The starting design is a 128-residue nanobody that sits against the β-strands of human PRELI domain-containing protein 2 (PRELID2) and reaches over a neighboring loop.

Target sequence: MGVSVDVHQVYKYPFEQVVASFLRKYPNPMDKNVISVKIMEEKRDESTGVIYRKRIAICQNVVPEILRKSLSTLVILCWKKVSILKVPNIQLEEESWLNPRERNMAIRSHCLTWTQYASMKEESVFRESMENPNWTEFIQRGRISITGVGFLNCVLETFASTFLRQGAQKGIRIMEMLLKEQCGAPLAE

Starting nanobody: EVQLVESGGGLVQPGGSLRLSCAASGFTFSSYNMYWVRQAPGKGLEWVSEISYSGSSTKYPDSVKGRFTISRDNAKNTLYLQMNSLRPEDTAVYYCARATPEYWFAMHEGKEPTWVERGQGTLVTVSS

Residues are numbered sequentially along each chain, not by an antibody scheme. The binder's CDR1 meets target H8 and E137, while CDR2 gathers around the target loop carrying M130 and E131. CDR3 lies across the strands, setting aromatic side chains near target W97 and V125 and forming salt bridges with target D6, R108 and R141.

Each design below makes one swap in the incumbent, the best binder so far. Every structure and verdict reflects a computer model's view of the interface, not a lab measurement.

## Design 1: H108S

Suppose H108S is introduced into the binder's CDR3. What happens to binding?

Prediction: It probably weakens a great deal. The histidine rests against target W97, and with serine in its place the model cannot dock the nanobody reliably. Serine is likely too small to cover the broad tryptophan ring. The starting design remains the incumbent.

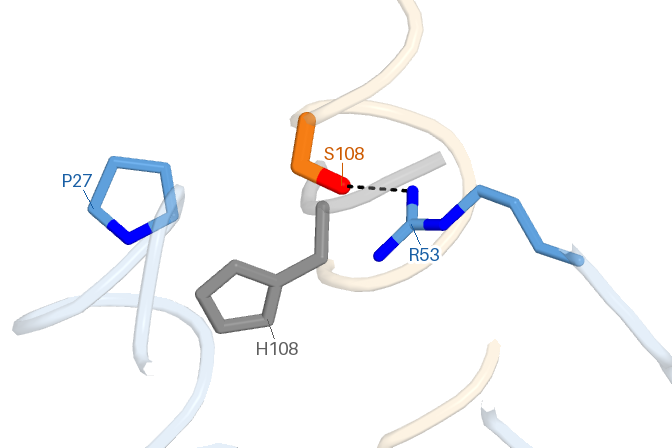
H108S near target P27 and R53, with the earlier binder overlaid on the new pose, the old side chain gray, the new one orange and target residues blue. These views use one predicted model apiece and draw its polar contacts as dashes; the text goes by what most predictions agree on, which may be fewer bonds.

## Design 2: Y53H

What does Y53H, in CDR2, do to affinity for the target?

Prediction: It sharply lowers the expected affinity. The tyrosine lies against target V10, E131 and E137, linking the strands to the loop. The histidine version has no trustworthy placement, so its contacts cannot be read. A shorter, more polar ring may fail to span this patch.

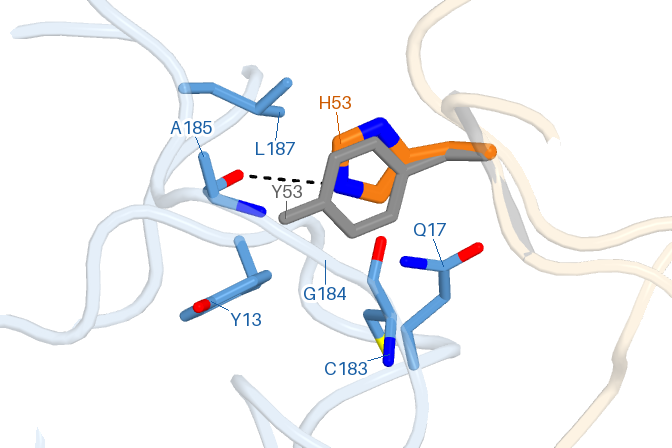
Y53H, with the earlier binder overlaid on the new pose and target Y13, Q17, C183 and L187 among the residues drawn.

## Design 3: H108Y

What is the impact of H108Y on binding strength?

Prediction: Modelled binding strength increases. Where histidine touches only target W97, tyrosine also reaches target V50, N99 and A106 and hydrogen-bonds to target N104. A larger ring with a hydroxyl at its tip seems well suited to this mix of greasy and polar neighbors. Y108 is carried forward.

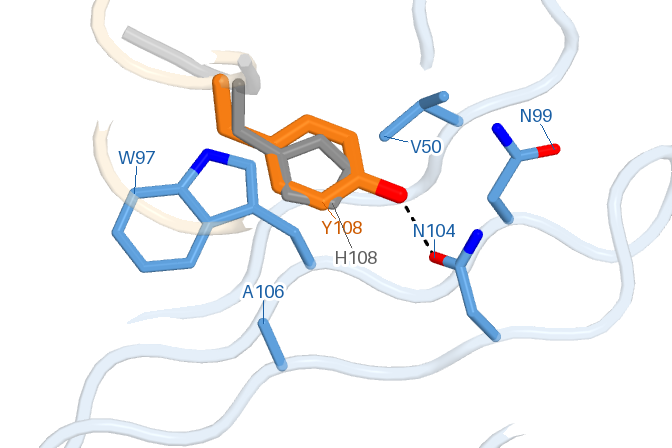
H108Y among target V50, W97, N99, N104 and A106.

## Design 4: F105L

Would F105L, in CDR3, compromise the binder's hold on the target?

Prediction: Yes, probably severely. The phenylalanine nestles among target W97, A106, I107, R108 and E123. With leucine, the binder's position becomes uncertain. Both residues are hydrophobic, which suggests that this site also needs the size and flat face of a ring. F105 stays.

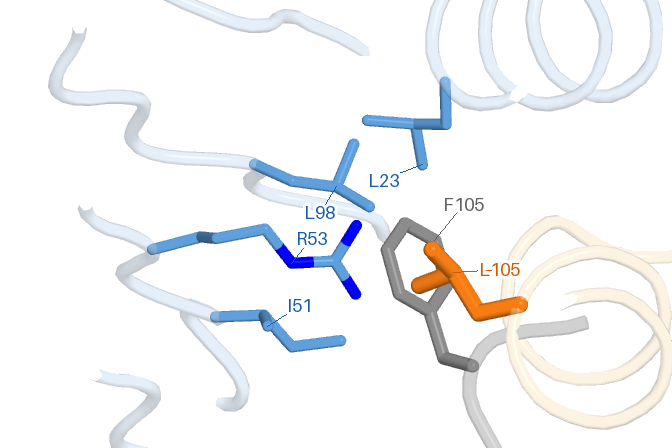
F105L, with the earlier binder overlaid on the new pose, alongside target L23, I51, R53 and L98.

## Design 5: A99K

Suppose A99K goes into CDR3. How does binding respond?

Prediction: Probably with little change at all. Alanine has no consistent contact with the target, whereas lysine brings a positive charge near the equally positive target R127.

Elsewhere, binder Y35 gains a hydrogen bond to that arginine, binder K59 moves clear of target R127 and M130, and binder P101 trades target R141 for V125. These shifts may offset the repulsion. The incumbent keeps its alanine.

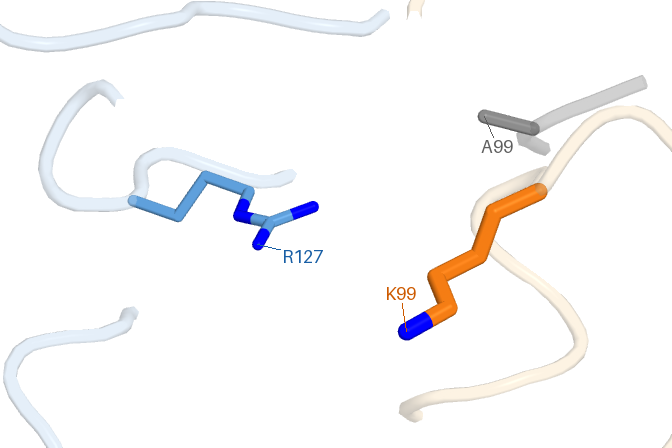
A99K beside target R127.

## Design 6: E117F

What does E117F, near the end of CDR3, do to affinity?

Prediction: Computed affinity drops steeply. The glutamate forms a salt bridge with target R141, although it also sits near the acidic target D6. Phenylalanine removes the charge behind both effects, and the model no longer settles on a convincing complex. The bridge may be worth more than the repulsion costs, or the ring may simply not fit. E117 stays.

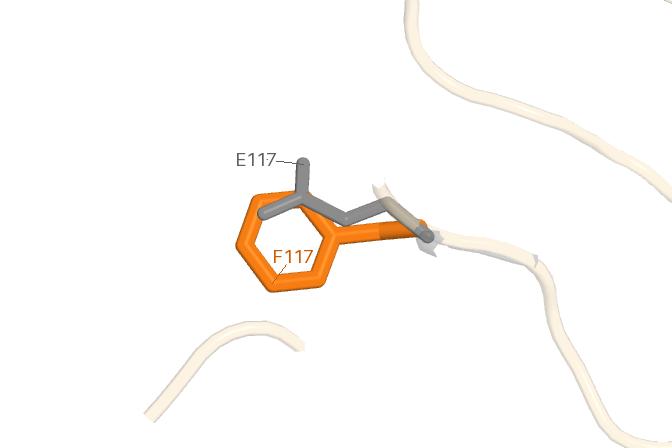
E117F, with the earlier binder overlaid on the new pose.

## Design 7: A99E

How does A99E affect binding strength?

Prediction: Binding is expected to strengthen. Glutamate reaches across where alanine falls short, lying against target R127 and I139 and forming a salt bridge with the arginine. It also approaches the acidic target E137, apparently at a tolerable cost, and some packing shifts in CDR1 and CDR2.

Since lysine is also long but brings no gain, the negative charge is the likely advantage. E99 joins Y108 in the incumbent.

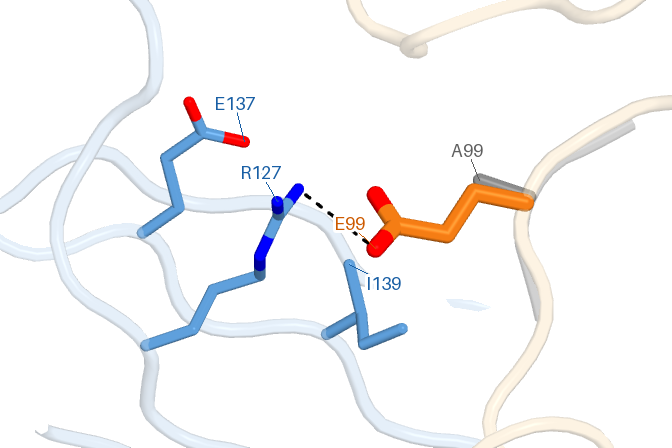
A99E with target R127, E137 and I139.

## Design 8: P101L

Would P101L, in CDR3, loosen the binder's hold?

Prediction: Yes, it likely would. Proline sits against target E123, I139 and R141. Leucine keeps those neighbors and adds target S124, V125 and Q140, but CDR1 loses packing against target H8 and M130. Proline's compact, rigid ring may shape CDR3 so that the rest of the binder seats well. The swap is dropped.

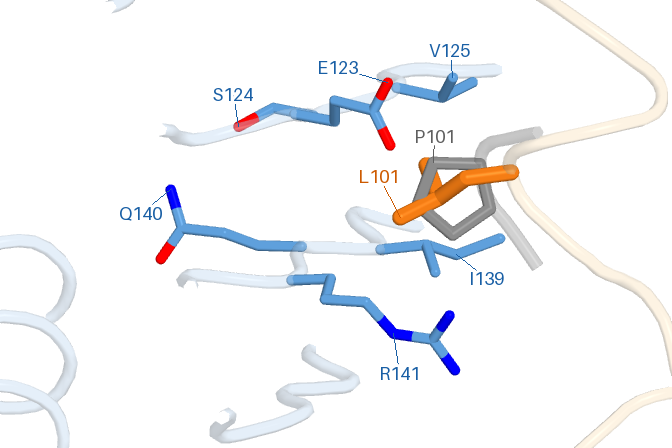
P101L with target E123, S124, V125, I139, Q140 and R141.

## Design 9: V116L

Suppose the binder takes on V116L in CDR3. What becomes of binding?

Prediction: It probably weakens. Valine only grazes target R141, and leucine finds no lasting partner. Packing shifts elsewhere in both directions: binder P101 picks up target Q140, for example, while binder Y53 loses target V10. These contacts do not clearly explain the decline. The incumbent is unchanged.

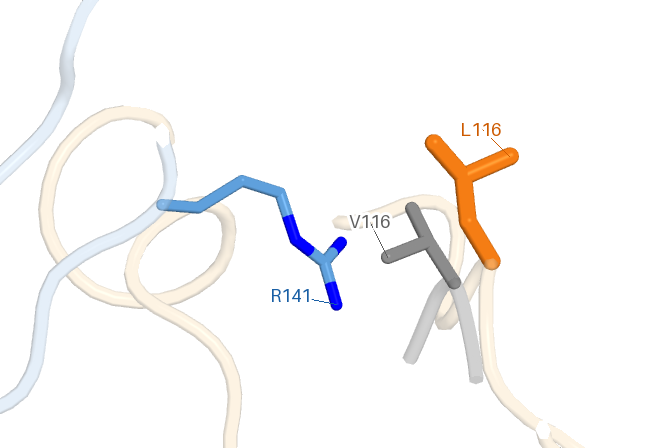
V116L near target R141.

## Design 10: V116D

What does V116D do to affinity for the target?

Prediction: It raises the computed affinity slightly. In place of valine's glancing contact with target R141, aspartate makes a salt bridge with target R143.

Meanwhile, binder E102 gives up its bridges to both arginines, along with an unfavorable approach to target E123. That exchange may be why the gain is small. D116 is carried forward with E99 and Y108.

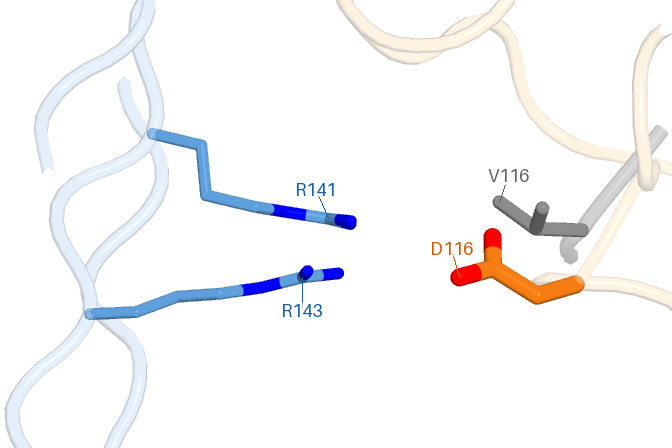
V116D with target R141 and R143.

## Design 11: Y53N

What is the effect of Y53N on binding strength?

Prediction: Modelled binding strength decreases. Tyrosine's packing against target V10, E131 and E137 gives way to an asparagine that merely brushes target H8 and E131. Among other shifts, binder S56 loses its hydrogen bond to target E131. Together with the histidine result, this suggests that the position needs a large ring's reach. Y53 stays.

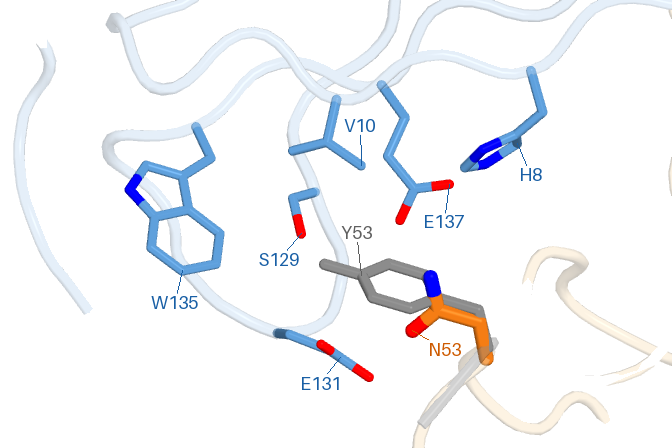
Y53N with target H8, V10, S129, E131, W135 and E137.

## Design 12: P101K

Is P101K likely to compromise the hold on the target?

Prediction: Yes, the modelled hold is far weaker. In the incumbent, proline touches target E123, I139, Q140 and R141. Lysine gains a salt bridge with target E123, but leaves I139 and Q140 behind and puts its charge close to R141.

Binder S57 also loses its hydrogen bond to the backbone of target M130. Repulsion and lost packing plausibly add to the cost of removing proline, so the incumbent stands.

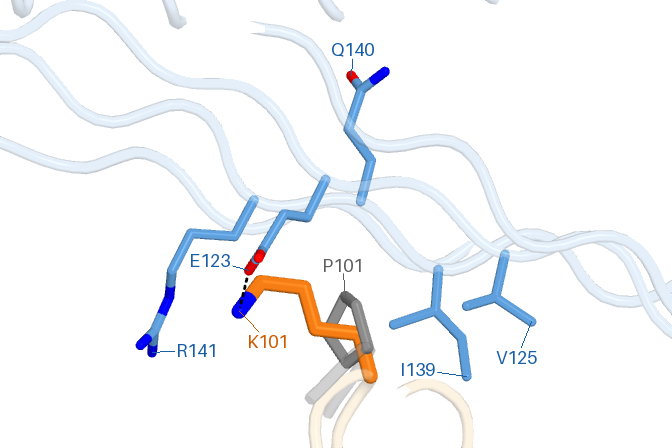
P101K with target E123, V125, I139, Q140 and R141.

## Design 13: P101W

Suppose the swap is P101W. What happens to binding then?

Prediction: It likely weakens. Tryptophan retains proline's partners, extends to target D6 and S124, and hydrogen-bonds to the backbone of target E123 and I139. Next door, binder T100 loses touch with target R141.

The contacts alone do not account for the result. As with leucine and lysine, the cost may lie in giving up proline's small size or backbone restraint. P101 stays.

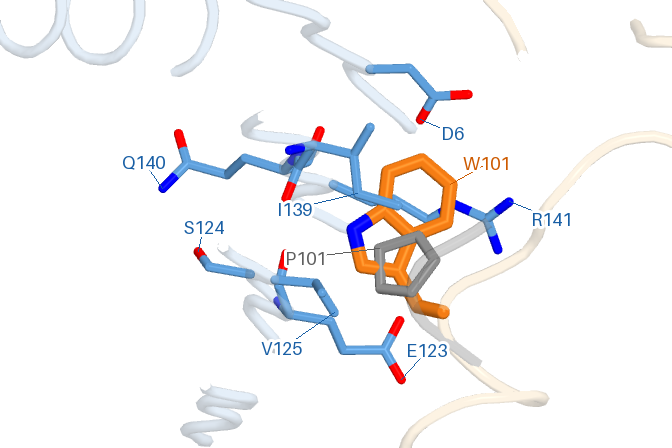
P101W with target D6, E123, S124, V125, I139, Q140 and R141.

## Design 14: S52R

What does S52R, in CDR2, do to affinity?

Prediction: It greatly lowers the expected affinity. Serine tucks against target M130 and E131 and hydrogen-bonds to the glutamate. Arginine might seem a natural partner for that acid, yet it touches only the methionine.

Binder Y53 makes new contacts with the target loop, while binder Y32, N33 and E50 lose theirs with target H8, E137 and M130, respectively. The long side chain probably crowds a tight spot and shifts the binder. S52 stays.

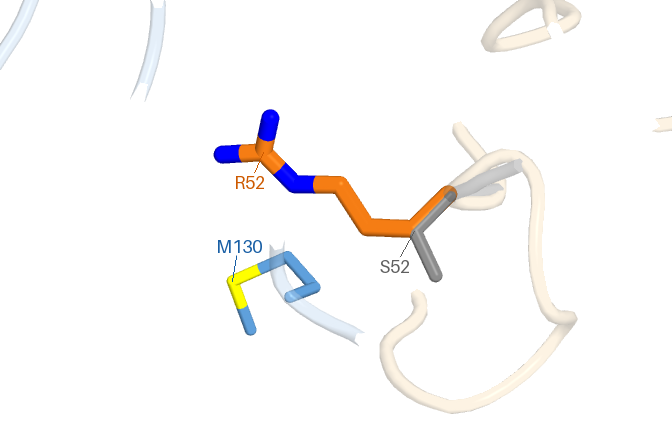
S52R beside target M130.

## What the target wants

The best design of the series combines A99E, H108Y and V116D. It is predicted to bind far better than the start, and the model is confident in its interface.

Final nanobody: EVQLVESGGGLVQPGGSLRLSCAASGFTFSSYNMYWVRQAPGKGLEWVSEISYSGSSTKYPDSVKGRFTISRDNAKNTLYLQMNSLRPEDTAVYYCARETPEYWFAMYEGKEPTWDERGQGTLVTVSS

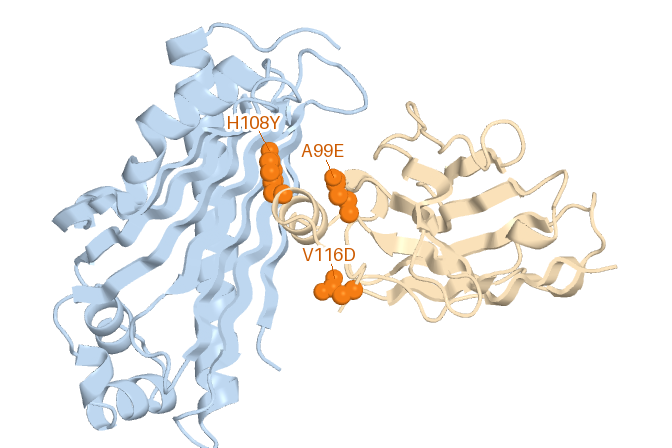
The whole final complex, with the target pale blue, the binder pale orange and the side chains from A99E, H108Y and V116D as orange spheres.

The predictions favor large aromatic rings at the binder's main packing sites: F105 and Y108 around target W97, and Y53 between target V10 and E131. They also favor acidic side chains facing the target's arginines, with binder E99 paired to R127, binder E117 to R141 and, for a smaller gain, binder D116 to R143. Two binder positions do best with compact residues, serine at 52 and proline at 101.

They argue against shrinking those rings, putting leucine at binder position 116 or phenylalanine at 117, and adding bulk at 52 or 101, even when the larger side chain touches more of the target.